The binder covered a surface of the target, a Nudix hydrolase domain-containing protein, that combined an exposed strand, a short helix with its adjoining loop, and a patch of aromatic side chains. A 64-residue minibinder, it met these features with its second strand, its helix and its N-terminal loop, respectively.

Target sequence: MAIALSCGLVLLNEDAEILLAHATETRHWDIPKGAPEPGESDREAALRETREETGLVLAPHTLIELGRFALRRGKDVHLFATRLRRADISLNALICTSMFASYHSGRLIPEMDAYRWASADDVPHYASQSLARLFAVALPLAEIHARLLAAGR

Starting binder sequence: DPDPNFAYTLNYKYEFEGGGKKGKIEAEFPLTESMYELRAPKYKKQFKKSAAKAERDFLESLKQ

All structures were computed, and every statement about binding is a prediction from a modelled interface rather than a measurement.

With proline 4 changed to serine, the binder was predicted to bind far worse than the starting design. Pro4, in the N-terminal loop, had nestled against target His22, Trp29 and Ala114, whereas the variant could not be placed reliably. A small polar side chain probably replaced neither the ring's nonpolar surface nor its rigidity.

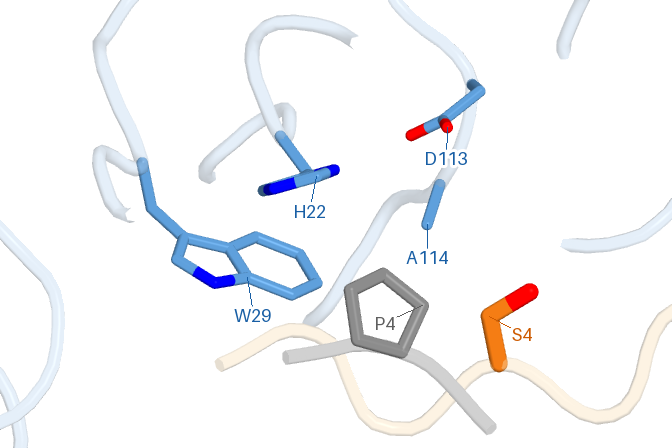
Proline 4 (gray) to serine (orange), with target His22, Trp29, Asp113 and Ala114 in blue. Dashes in these pictures mark polar contacts in a single prediction; the text goes by what most predictions agree on, which may be fewer bonds.

There was reason to expect much weaker binding from proline 4 to isoleucine, phenylalanine 29 to leucine, leucine 38 to arginine and tyrosine 43 to phenylalanine. The original residues had touched the target at the Trp29 patch, Met99 and Pro110, Asn92 and Ala93, and Ile95, respectively. No dependable pose emerged, and the four effects could not be separated.

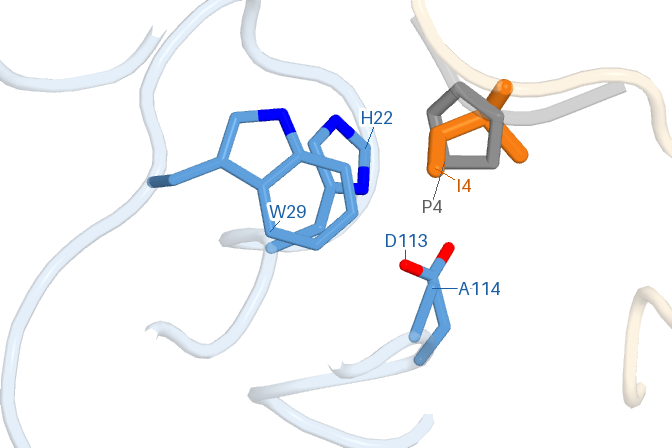
Proline 4 to isoleucine, overlaid on the earlier pose near target His22, Trp29 and Ala114.

The predicted effect on affinity was strongly detrimental for phenylalanine 6 to methionine, glutamate 26 to valine, serine 34 to arginine and leucine 38 to valine. Valine could not retain the salt bridge from binder Glu26 to target Arg107. Contacts with target Asp113, Asn92 and Ala93 were also at stake, and the uncertain pose left the cause open.

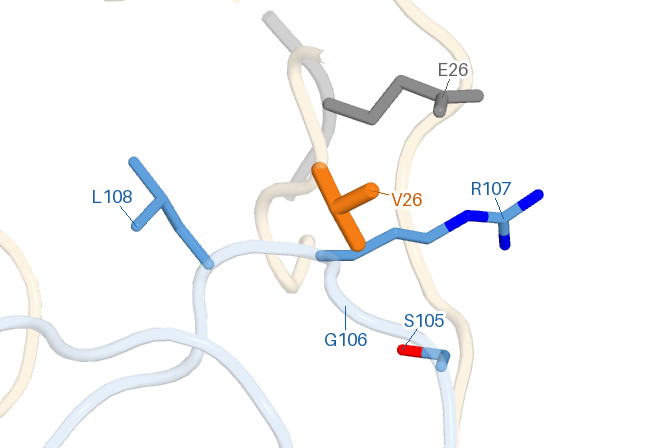
Glutamate 26 to valine, overlaid on the earlier pose near target Arg107 and Leu108.

Given methionine 35 to tyrosine alone, the binder was expected to bind far worse. Met35 had reached from the helix to target Asn92 and Ala114, and the variant found no convincing position. The space may have suited a flexible chain better than a bulky ring.

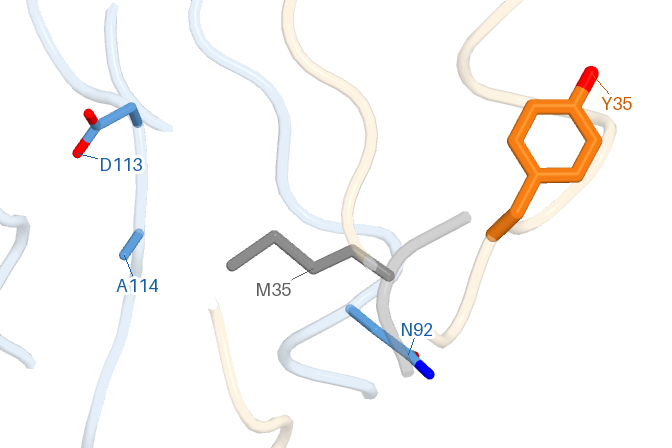
Methionine 35 to tyrosine, with target Asn92, Asp113 and Ala114.

Much weaker binding was expected from phenylalanine 29 to histidine, serine 34 to threonine, tyrosine 43 to phenylalanine and glutamine 46 to valine. The complex could not be modelled with confidence. Possible causes included a more polar ring against target Met99 and Pro110, and loss of the hydrogen bond from binder Gln46 to the backbone of target Cys96.

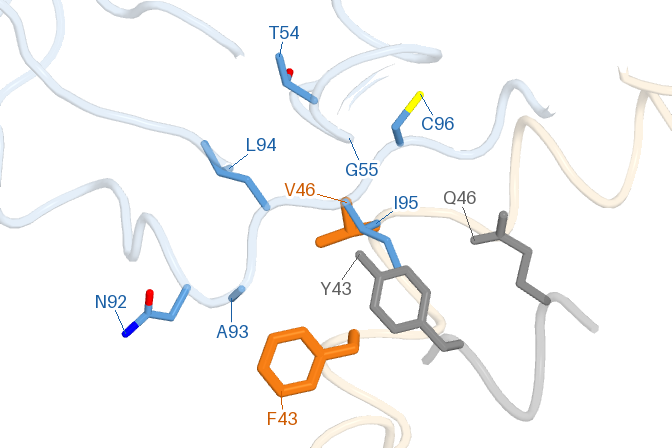
Glutamine 46 to valine and tyrosine 43 to phenylalanine, overlaid on the earlier pose near target Ile95 and Cys96.

The computed effect of serine 34 to glutamate on affinity was beneficial. Ser34, in the helix, had hydrogen-bonded to target Asn92 through both backbone and side chain, while glutamate only grazed it. The contacts did not explain the gain, but this variant became the running best.

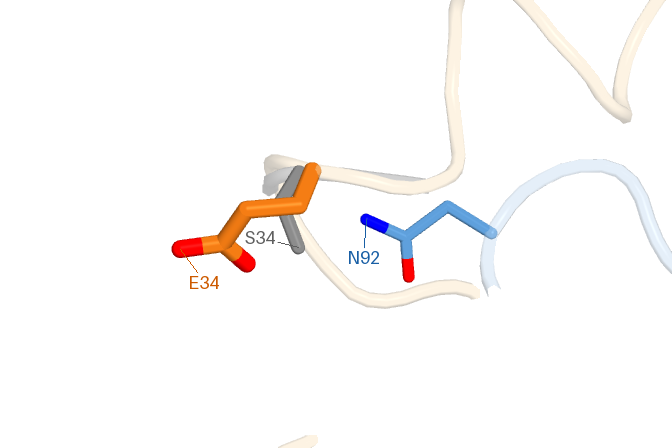
Serine 34 to glutamate, beside target Asn92.

With aspartate 3 changed to threonine as well, the binder was predicted to bind better, and the substitution was kept. Both loop residues merely brushed target Thr26 and Arg27, so any benefit may have come from altered charge or loop conformation.

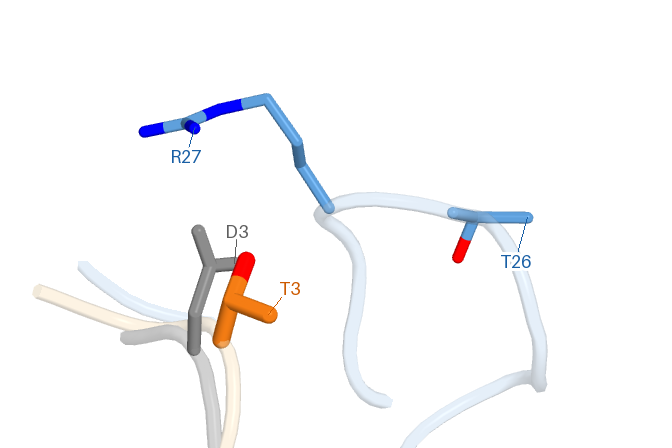
Aspartate 3 to threonine, near target Thr26 and Arg27.

There was reason to expect that proline 2 to glutamine weakened binding, and it was not retained. Either residue made a backbone hydrogen bond to target Trp29 and rested against target Tyr126. With these contacts unchanged, proline's advantage may have lain in stiffening the loop.

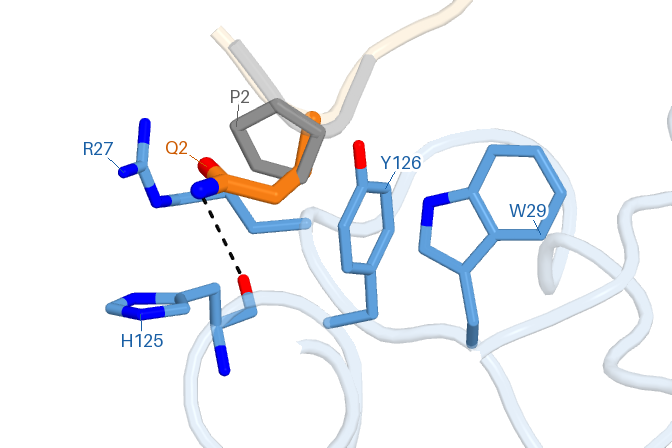
Proline 2 to glutamine, with target Trp29 and Tyr126.

The predicted effect on affinity was strongly beneficial for proline 30 to histidine, leucine 38 to lysine, lysine 42 to valine and serine 50 to leucine. Leu50 gained a nonpolar contact with target Met99, where serine had made no lasting contact. His30 traded proline's packing against target Asp113 for a light touch on Ile109. Lys38 kept target Ala93 but lost Asn92, and Val42 kept target Ile95 but lost a hydrogen bond to the Ala93 backbone. All four were carried forward, although this variant could not apportion the credit.

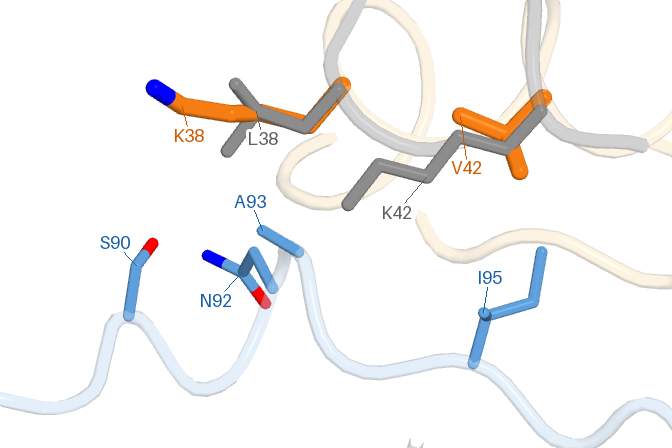
Leucine 38 to lysine and lysine 42 to valine, with target Asn92, Ala93 and Ile95.

Given phenylalanine 6 to glutamate, arginine 39 to glutamine and leucine 50 to tyrosine, the binder was predicted to bind far worse than the new running best. Arg39 had hydrogen-bonded to the target backbone at Asn92, Leu94 and Asp113, and the shorter glutamine kept only the first bond. Glu6 lost contact with target Asp113, perhaps through charge repulsion. Although Tyr50 gained a hydrogen bond to the backbone of target Met99, the pose shifted and the N-terminal loop lost part of its hold.

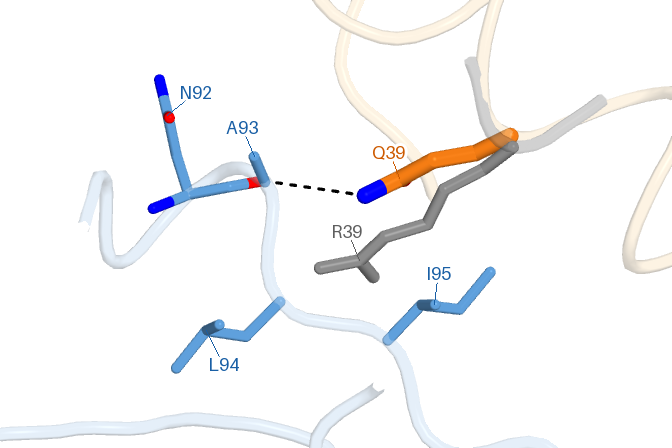
Arginine 39 to glutamine, with the earlier binder overlaid on the new pose near target Asn92, Leu94 and Ile95.

Much weaker binding was expected from isoleucine 25 to leucine, glutamate 26 to proline, glutamate 28 to valine and leucine 50 to arginine. Both glutamates had formed salt bridges with target Arg107 and paired backbone to backbone with target Leu108. No reliable pose remained. Removing both charges and introducing proline, which lacks an amide hydrogen, plausibly disrupted this strand pairing.

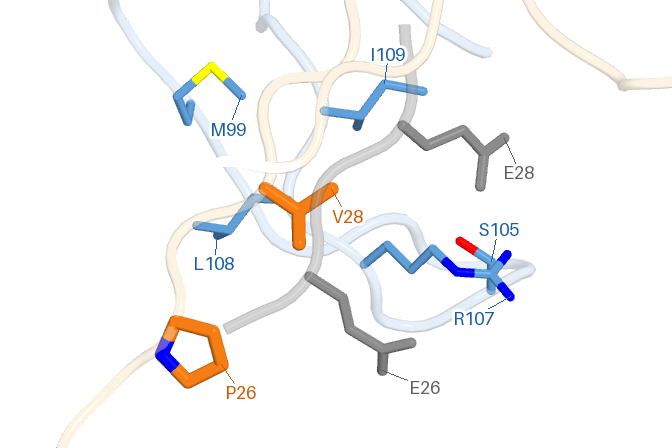
Glutamate 28 to valine and glutamate 26 to proline, overlaid on the earlier pose near target Arg107 and Leu108.

The modelled effect on affinity was strongly detrimental for proline 4 to glutamine, phenylalanine 6 to tyrosine, glutamate 26 to aspartate and lysine 38 to histidine. Gln4 left the aromatic patch, Asp26 lost the salt bridge to target Arg107, and His38 scarcely reached target Ala93. A new hydrogen bond from Tyr6 to target Asp113 apparently did not compensate.

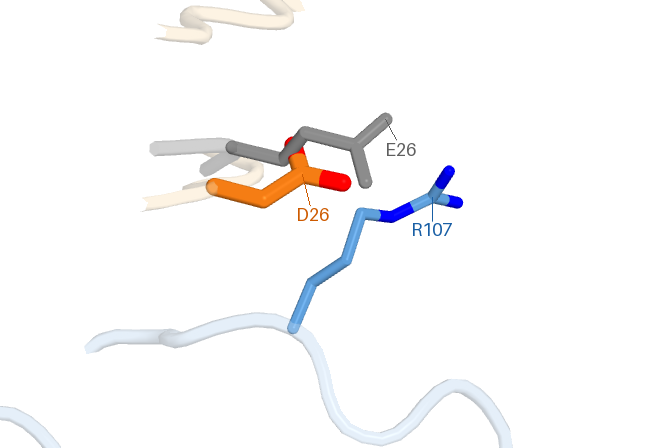
Glutamate 26 to aspartate, beside target Arg107.

With phenylalanine 6 changed to aspartate, glutamate 26 to glutamine and lysine 38 to arginine, the binder was predicted to bind far worse. Arg38 still lay against target Ala93, but neutral Gln26 lost the salt bridge while keeping its backbone pairing. Asp6 disengaged from target Asp113, and binder Pro2 and Pro4 lost contacts, echoing the earlier variant with an acid at position 6.

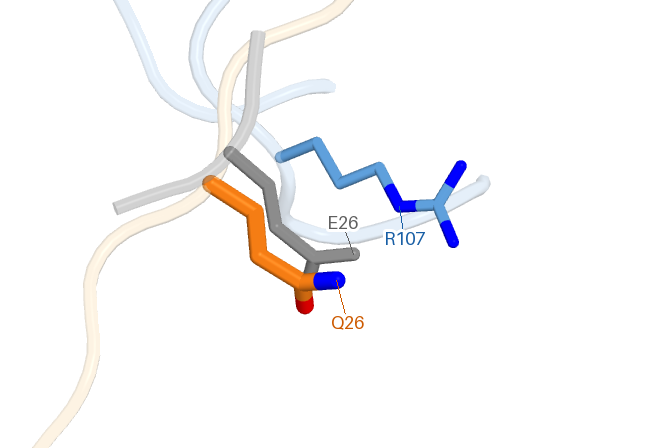
Glutamate 26 to glutamine, beside target Arg107.

There was reason to expect that reverting histidine 30 to proline made binding much weaker. Proline regained its packing against target Asp113, whereas histidine had only skimmed target Ile109, so the contacts offered little explanation. This single substitution nevertheless showed that His30 mattered to the running best, possibly because proline constrained the strand unfavorably.

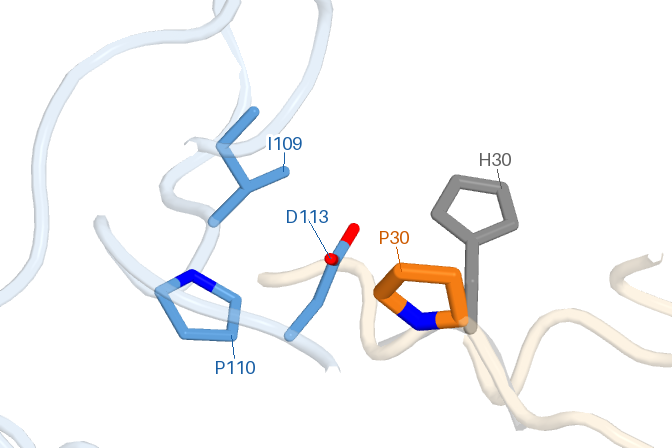
Histidine 30 to proline, with target Ile109, Pro110 and Asp113.

No appreciable effect on affinity was expected from asparagine 11 to threonine, glutamate 28 to aspartate and methionine 35 to asparagine, and the running best stood. Position 11 remained peripheral, and Asn35 touched target Asn92 in place of Ala114. Asp28 lost a hydrogen bond to target Ser105 but kept its salt bridge and backbone pairing. Binder Glu26 and Gln46 lost their salt bridge and hydrogen bond, respectively, suggesting that neither interaction was indispensable.

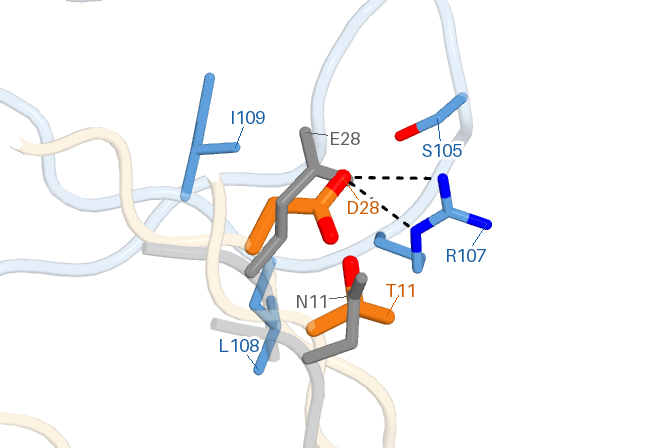
Glutamate 28 to aspartate and asparagine 11 to threonine, with target Ser105, Arg107 and Leu108.

Given lysine 38 to leucine, valine 42 to lysine and glutamine 46 to leucine, the binder was predicted to bind better, and all three were kept. The first two restored starting residues, recovering contact with target Asn92 and the hydrogen bond to the backbone of target Ala93. Leu46 lay against target Thr97 instead of bonding to Cys96, and binder Arg39 gained contact with target Ile95. The helix probably fitted better as a whole.

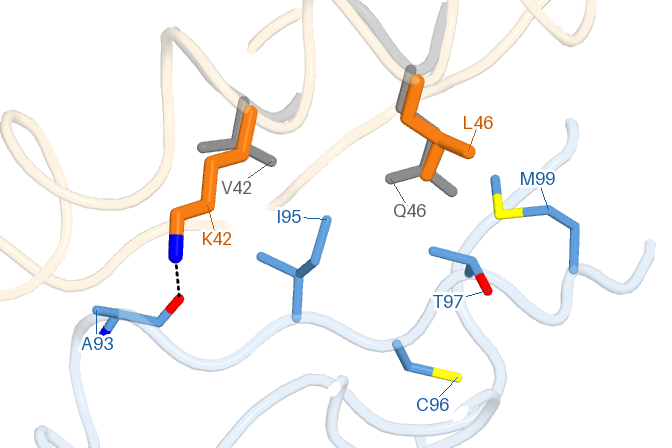
Glutamine 46 to leucine and valine 42 to lysine, with target Ala93, Ile95, Cys96 and Thr97.

This variant was the best overall, with a confidently modelled interface and far better predicted binding than the starting design. It differed from the start at Thr3, His30, Glu34, Leu46 and Leu50.

Final binder sequence: DPTPNFAYTLNYKYEFEGGGKKGKIEAEFHLTEEMYELRAPKYKKLFKKLAAKAERDFLESLKQ

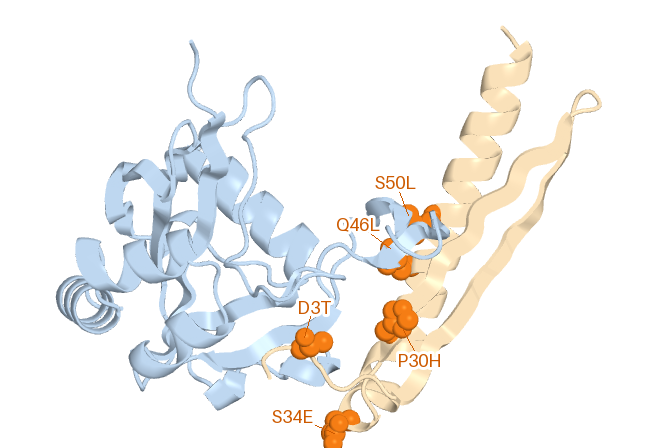
The final complex, with the target pale blue, the binder pale orange and side chains that differ from the start as orange spheres.

Overall, the predictions favored a binder that held three regions together. In the loop, they favored rigid prolines at positions 2 and 4 against the target's aromatic patch, with Phe6 retained beside target Asp113. In the strand, they favored backbone pairing with target Leu108, acidic residues at 26 and 28 facing target Arg107, a nonpolar ring at 29 and histidine over proline at 30. In the helix, the best design used Arg39 and Lys42 to bond to the target backbone, and leucines at 38, 46 and 50 for packing. Thr3 and Glu34 were preferred for reasons the contacts did not reveal. The clearest binder residues to avoid were Gln2, Ser4, Pro30 and Tyr35, each tested alone. Acids at 6, replacements for Glu26 and glutamine at 39 were also disfavored, though on the weaker evidence of combined substitutions.